# Design review: a minibinder for Bacteroidota inositol monophosphatase

The surface covered by the binder lies on an inositol monophosphatase from Bacteroidota, where helices, short strands and loops from the middle and C-terminal parts of the chain meet. It mixes nonpolar side chains with charged and polar groups. The binder has 74 residues, with two helices joined by a loop. All structures and binding changes here come from a computational model's assessment of predicted interfaces, not from measurement.

Target sequence: MRTDIDYQRIIEKVRDVGTLFLPDFRKKAIPQTPDSFMADLESIEKRSLNALQDRINPIASGIAWIDDNEFDGESQRTPAPITQYWLCDTMDGAVQYIQHLAGWTINLVLIQQGRPHFAVVYDPLQDELFWALEGQGAYLGQTKLELNRKTDPLHMLAVWEYGHQLKTDAHWQTKSEKAFSALLGAFGVVRNYGPHGLQLAYVGAGRIDLFLQVDLDTHNWLAGLLIAQEAGALIFSSDGKPWTWGTPSLLVGTPPAVNTFLTSTNPQL

Starting binder: MKKKRTKEEIKKEIEESNKEFNKKADELYEELLEKYGEEKPNSPEFNEEYREKQLKLLEENVEKIKELNKEAQQ

Here is the predicted structure of the unmutated complex.
Amino acid sequence: MRTDIDYQRIIEKVRDVGTLFLPDFRKKAIPQTPDSFMADLESIEKRSLNALQDRINPIASGIAWIDDNEFDGESQRTPAPITQYWLCDTMDGAVQYIQHLAGWTINLVLIQQGRPHFAVVYDPLQDELFWALEGQGAYLGQTKLELNRKTDPLHMLAVWEYGHQLKTDAHWQTKSEKAFSALLGAFGVVRNYGPHGLQLAYVGAGRIDLFLQVDLDTHNWLAGLLIAQEAGALIFSSDGKPWTWGTPSLLVGTPPAVNTFLTSTNPQL
Amino acid sequence: MKKKRTKEEIKKEIEESNKEFNKKADELYEELLEKYGEEKPNSPEFNEEYREKQLKLLEENVEKIKELNKEAQQ
Repeated sequence: MRTDIDYQRIIEKVRDVGTLFLPDFRKKAIPQTPDSFMADLESIEKRSLNALQDRINPIASGIAWIDDNEFDGESQRTPAPITQYWLCDTMDGAVQYIQHLAGWTINLVLIQQGRPHFAVVYDPLQDELFWALEGQGAYLGQTKLELNRKTDPLHMLAVWEYGHQLKTDAHWQTKSEKAFSALLGAFGVVRNYGPHGLQLAYVGAGRIDLFLQVDLDTHNWLAGLLIAQEAGALIFSSDGKPWTWGTPSLLVGTPPAVNTFLTSTNPQL
Repeated sequence: MKKKRTKEEIKKEIEESNKEFNKKADELYEELLEKYGEEKPNSPEFNEEYREKQLKLLEENVEKIKELNKEAQQ
């Protein structure tokens, strides 16, 4: 396991990769077919991954990379049996990029001994780089993140999010719909901004009060989860138990927001 | 002599309980910053104690609210 990583240089490389996508943003027509959409998605993912590896490997050699294709249902439930590895979402919110919308990020997380150790979520359009190092807090650039201190649920903004299982499994669809209804009843504002990692970083930054997702989506969470956790957010499953890798729900928020959700009239999700 | 509380009285007690929880959660964070070094990044030890104690505060309040909701339904 490598212990001499220069994380500030890693951060600079992630910023460099994210900015590669700026000149071409909104230059290509929005795809009109599923095939052309998938082709654009694959191109973005390959370009981003290659650019990340080309820039990071020379300054942090010998660290394995685990791509999303190796994290099927089983890999979502347990960490890879590797002591140290990079996991990246090559572009979280690639749909936004392809559709000419804001809200696309480069996400990178270093997993050590089965836990997130270092994370970056970079938004090139806003030039906002969120990062965290385990035990060192969370940051936007050089500014340390702190949670907001709101206590009135009518002033709180909650995010309802979803993943792949919701679209293919009626059980998760039903649970996710109940979660949305619970949020509408408890909070003044409910949104889905996308993407997953950025919304979690926004909890750490005090811009969003609560993130709730009710299906399994571990790979989309890990980078933003470390950032939120290091900023002081509470990290639970939707039923209020401590979150662990492989849990098929995620509840992240300020203590008042989490308490608001868990003490609503619909506590079982 | 003890009279059953109205739904309005129970609602008010729920609001006060949540207010007290928010205060305690806030005080816990500040207390732990002082204990482990305010102005410093969260250490593993800080994070472990913070999560453990926040979970306890949360569990106590959730249980109290659950009982108040049961009373309101009677």

The starting design cannot be placed on the target with confidence. Each candidate is compared with the parent, the best design up to that point.

## 1. p.Arg51Tyr

Should p.Arg51Tyr be made, recognition of the target is predicted to improve. With arginine at this position in the binder's second helix, there is no reliable docking arrangement to inspect. Tyrosine rests against target Gln229 and Leu234 and hydrogen-bonds to the backbone of Ala233. A rigid ring with a polar tip plausibly suits this mixture of nonpolar surface and exposed backbone. The edit is kept.

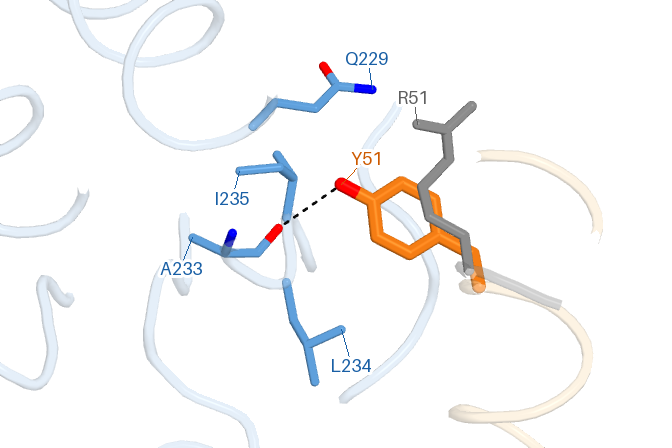
The p.Arg51Tyr site beside target Gln229, Ala233, Leu234 and Ile235, with the old side chain gray, the new one orange and target residues blue. Dashes in these pictures mark polar contacts in a single prediction; a bond that most other predictions lack is treated as absent in the text.

## 2. p.Tyr51Thr

With p.Tyr51Thr in place, the binder is predicted to underperform the parent. The tyrosine's contacts with target Gln229, Ala233 and Leu234 disappear, and threonine forms no lasting replacement. It still offers a hydroxyl, but probably on too short a side chain to reach the target. Tyr51 stays.

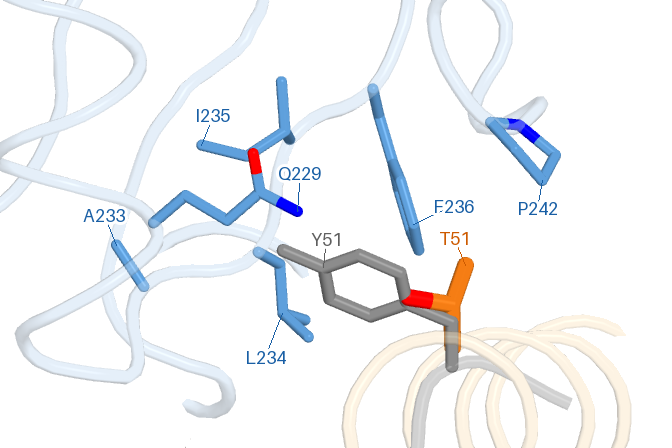
The p.Tyr51Thr site with target Gln229, Ala233, Leu234, Ile235, Phe236 and Pro242.

## 3. p.Phe21Leu

If you make p.Phe21Leu, predicted binding drops sharply. Phe21, in the binder's first helix, lies against target Pro255 and Asn259, whereas the leucine candidate has no dependable placement. Both residues are hydrophobic, so the size or flat face of the ring seems to matter. Phe21 is retained.

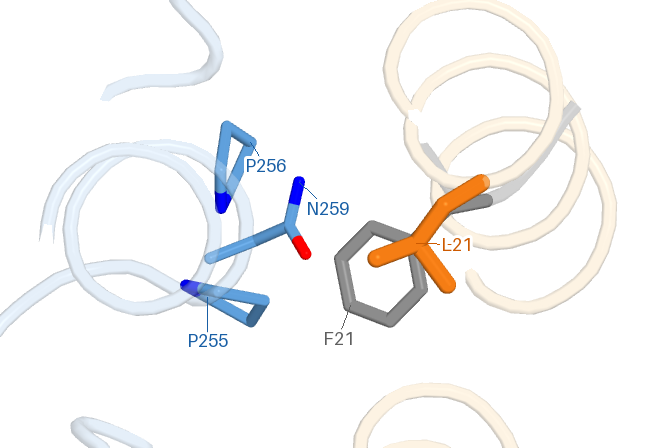
The p.Phe21Leu site with target Pro255, Pro256 and Asn259.

## 4. p.Tyr50Phe

What is modeled here is p.Tyr50Phe, and it appears to impair binding. In the parent, Tyr50 of the second helix hydrogen-bonds to the backbone of target Gly232. Phenylalanine keeps the ring but lacks the hydroxyl, and the binder's position becomes uncertain. That hydrogen bond probably helps locate the helix. The edit is dropped.

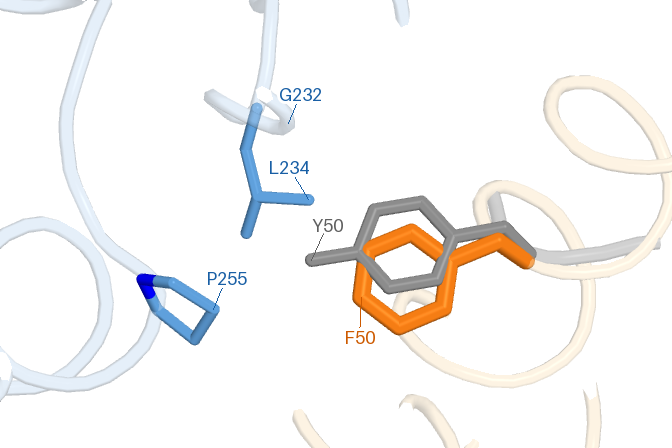
The p.Tyr50Phe variant laid onto the parent's pose, with target Gly232, Leu234 and Pro255.

## 5. p.Pro44Ile

Should p.Pro44Ile be made, recognition is expected to improve greatly. Pro44, near the start of the second helix, makes no persistent contact with the target. Isoleucine reaches target Glu134, and binder Asn42 gains a hydrogen bond to target Lys144. The larger side chain may cover the glutamate's nonpolar portion, while removing proline may also let the neighboring loop settle differently. This candidate becomes the parent.

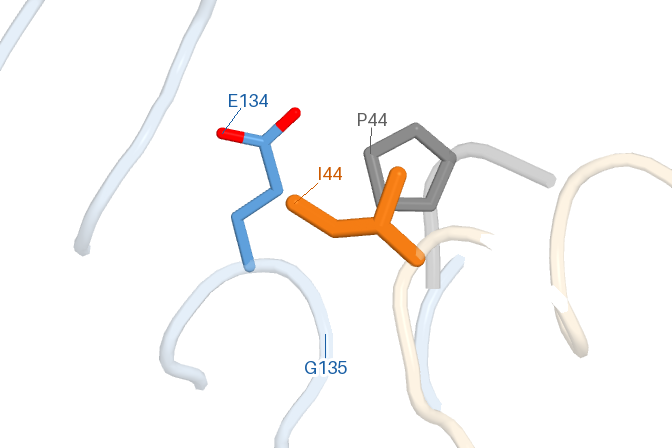
The p.Pro44Ile site with target Glu134 and Gly135.

## 6. p.Pro41Arg

With p.Pro41Arg in place, the modeled binder appears to outbind the parent. Proline at this loop position has no stable contact, while arginine lies against target Lys144. That brings positive charges together, and binder Asn42 also loses its hydrogen bond to the backbone of target Glu230. The added contact or a freer loop may outweigh these costs, but the contacts alone do not explain the gain. Arg41 is carried forward.

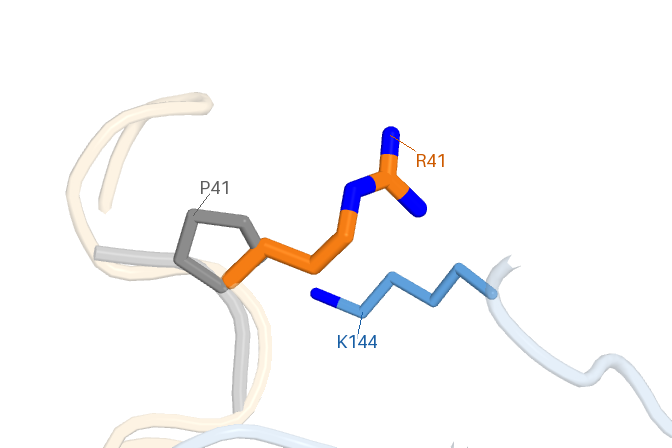
The p.Pro41Arg site with target Lys144.

## 7. p.Phe21Met

If you make p.Phe21Met, computed binding falls steeply. Methionine still meets target Asn259 but misses Pro255. Elsewhere, binder Arg41 loses its packing with target Lys144 and binder Leu55 leaves target Pro242, although the Asn42 bond to Glu230 returns. As with leucine, a nonaromatic chain seems a poor substitute for a ring that can lie against proline. The parent stands.

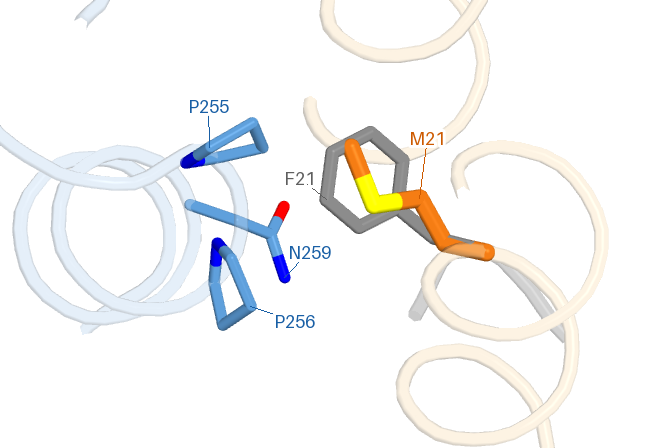
The p.Phe21Met site with target Pro255, Pro256 and Asn259.

## 8. p.Asn18Thr and p.Arg41Trp

This candidate models p.Asn18Thr together with p.Arg41Trp, and the pair appears to impair binding severely. In the parent, Asn18 of the first helix hydrogen-bonds to target Asn259, and Arg41 adjoins target Lys144. The candidate cannot be docked reliably. Threonine may be too short for the bond, or tryptophan too bulky for the loop, but their effects cannot be separated. Neither is kept.

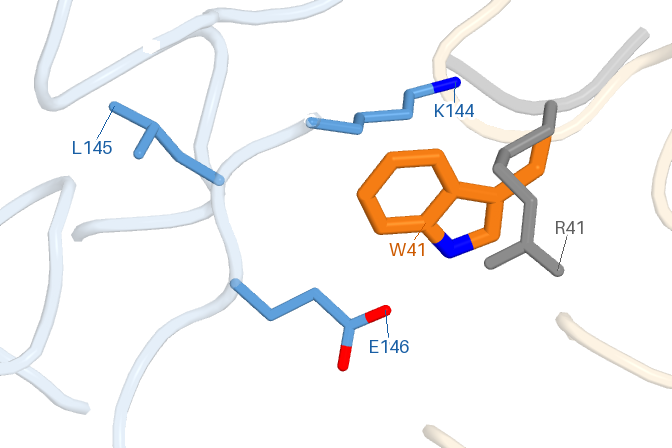
The p.Arg41Trp site with target Lys144, Leu145 and Glu146.

## 9. p.Asn42Ser and p.Ile65Val

Should p.Asn42Ser and p.Ile65Val both be made, recognition is predicted to improve. In the binder's loop, Asn42 has a backbone-to-backbone hydrogen bond with target Gln136, touches Gly137 and hydrogen-bonds to Lys144. Serine trades these for a bond to the backbone of target Glu230. Late in the second helix, valine preserves the isoleucine's contact with target Thr263.

The first helix gains too: binder Asn18 hydrogen-bonds to target Thr263, binder Tyr29 hydrogen-bonds to target Glu146, and binder Glu30 forms a salt bridge with target Arg149. Meanwhile, binder Gln54 and Leu55 lose contact with target Leu234 and Pro242, respectively. The smaller side chains may let the binder reseat itself, though neither edit can be credited alone. Both go forward.

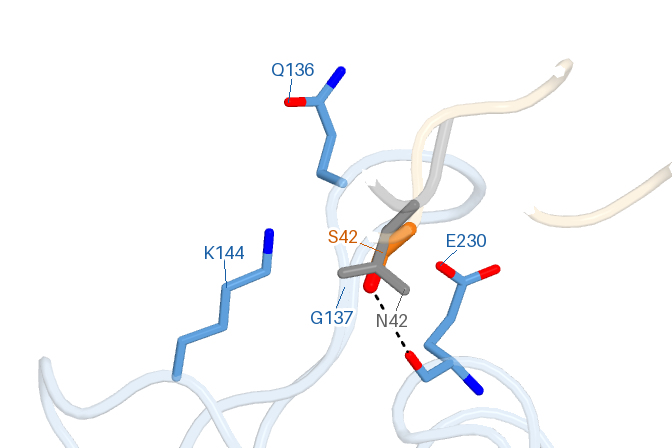
The p.Asn42Ser site with target Gln136, Gly137, Lys144 and Glu230.

## 10. p.Val65Met

With p.Val65Met in place, the binder is expected to underperform the parent. Methionine still touches target Thr263, and the Gln54 and Leu55 contacts just lost return. However, the Asn18–Thr263 and Tyr29–Glu146 hydrogen bonds vanish, and binder Ile44 leaves target Gly135. The longer chain may shift the binder at the expense of its first helix. Val65 remains.

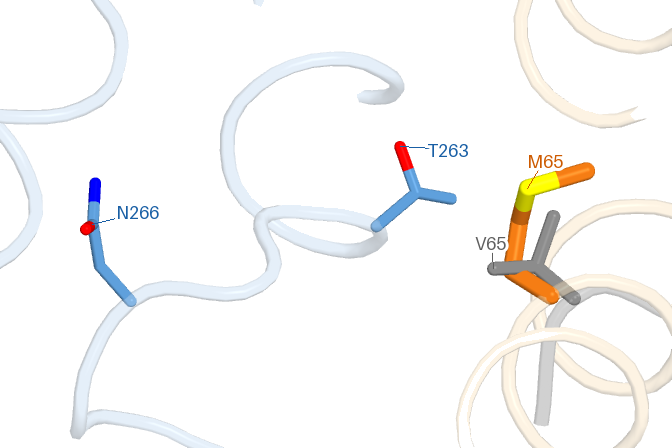
The p.Val65Met site with target Thr263 and Asn266.

## 11. p.Phe21Gln and p.Arg41Leu

If you make p.Phe21Gln and p.Arg41Leu, predicted binding goes down substantially. Glutamine keeps the contact with target Asn259 but loses Pro255. In this parent, Arg41 rests against target Lys144, bonds to it through the binder's backbone and hydrogen-bonds to the backbone of target Leu145. Leucine only grazes Lys144.

Binder Tyr29, Ile44 and Tyr51 also lose contacts, while Asn22 gains a bond to the backbone of target Thr151 and Gln54 regains target Leu234. The earlier edits at position 21 suggest that losing the ring could be enough, leaving the leucine's share unknown. Both edits are discarded.

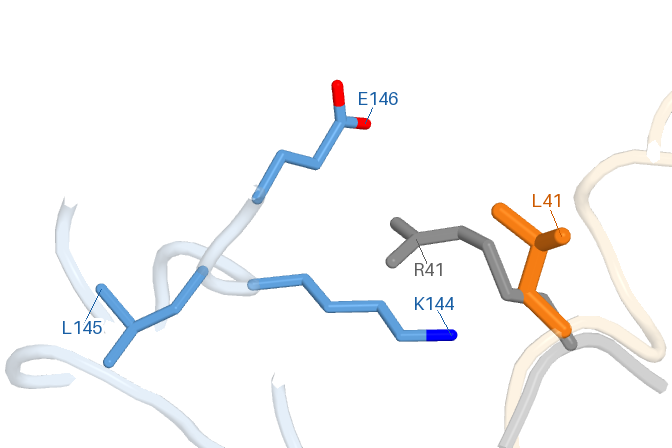
The p.Arg41Leu site with target Lys144, Leu145 and Glu146.

## 12. p.Asn22Gln

The edit modeled here is p.Asn22Gln, and it appears to impair binding heavily. Asn22, in the first helix, sits against target Thr151 and Pro256. Glutamine keeps these contacts and adds a hydrogen bond to the Thr151 backbone. Binder Tyr51 also gains a bond to the backbone of target Ile235, and Leu55 regains Pro242.

Yet the Asn18–Thr263 and Tyr29–Glu146 bonds are lost, along with the salt bridge between binder Asp26 and target Arg149. The extra methylene probably displaces the first helix, so a new local bond comes at a wider cost. Asn22 stays.

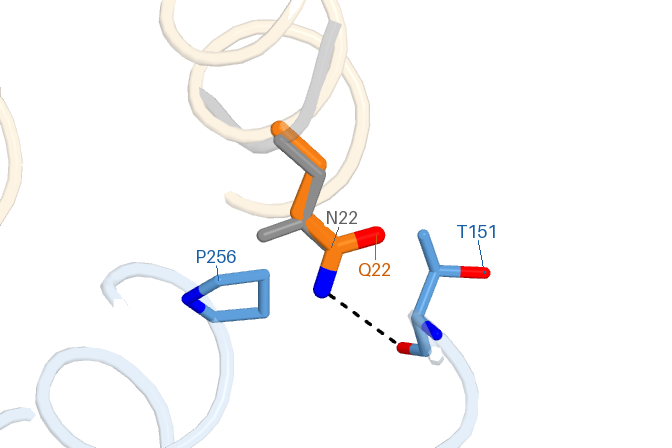
The p.Asn22Gln site with target Thr151 and Pro256.

## 13. p.Arg41Lys and p.Gln54Arg

Should p.Arg41Lys and p.Gln54Arg be made together, recognition is predicted to deteriorate sharply. In the parent, Arg41 engages target Lys144 and Leu145, and Gln54 of the second helix rests on target Pro255. The candidate has no trustworthy placement. Lysine keeps the charge but lacks arginine's broad hydrogen-bonding tip, while arginine at 54 adds bulk and charge beside a nonpolar ring. Either could be responsible, and neither is adopted.

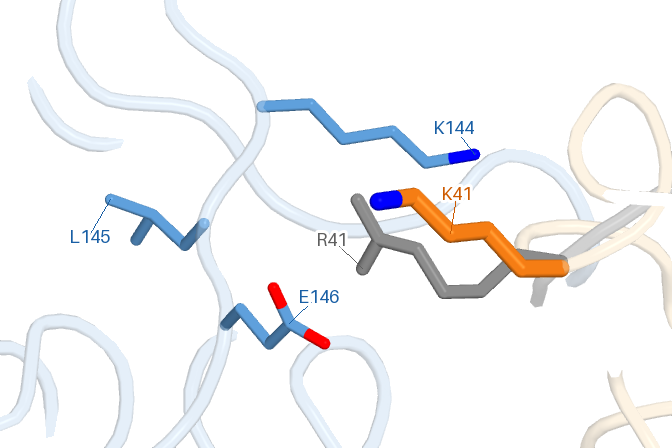
The p.Arg41Lys variant laid onto the parent's pose, with target Lys144, Leu145 and Glu146.

## 14. p.Asp26Glu

With p.Asp26Glu in place, the binder roughly matches the parent in predicted binding. Both acids form a salt bridge from the first helix to target Arg149, whose flexible side chain can presumably accommodate either length. Binder Leu55 regains target Pro242 without evident benefit. The parent keeps Asp26.

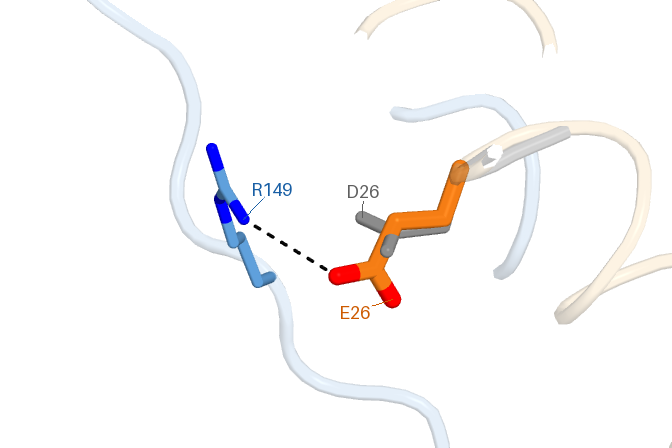
The p.Asp26Glu site with target Arg149.

## The best design

Candidate 9 is the overall best, carrying p.Pro41Arg, p.Asn42Ser, p.Pro44Ile, p.Arg51Tyr and p.Ile65Val. It is predicted to bind far better than the start, and its interface is modeled with confidence.

Final binder: MKKKRTKEEIKKEIEESNKEFNKKADELYEELLEKYGEEKRSSIEFNEEYYEKQLKLLEENVEKVKELNKEAQQ

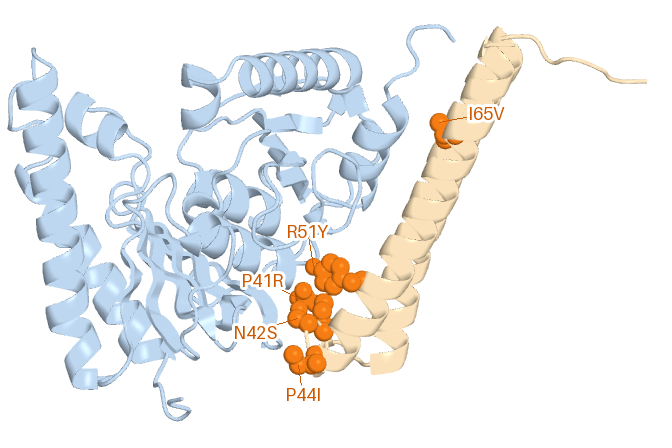
The whole final complex, with the target pale blue, the binder pale orange and side chains that differ from the start as orange spheres.

## What this target wants

The predictions favor well-placed aromatic rings on the binder: Phe21 against target Pro255 and Asn259, and Tyr50 and Tyr51 with hydroxyls that reach the target backbone between Gln229 and Ala233. Further along the second helix, Leu55, Leu58 and Val62 cover the nonpolar patch at target Phe236 and Leu262, although they are untested individually. Beside target Thr263, compact Val65 is preferred to methionine.

On the first helix, the predictions favor asparagine at 22 and accept either acid at 26 opposite target Arg149. Asn18, Tyr29 and Glu30 complete the polar network on that side. Around the loop, they favor Ile44 and Arg41 over proline, though every replacement of Arg41 is confounded by another edit. Ser42 is supported only alongside Val65.

The modeled results argue against removing the ring at 21 or the hydroxyl at 50, shortening 51, or lengthening 22 or 65. Judge each edit across the whole interface, since a side chain can keep or add contacts while the binder loses others some distance away.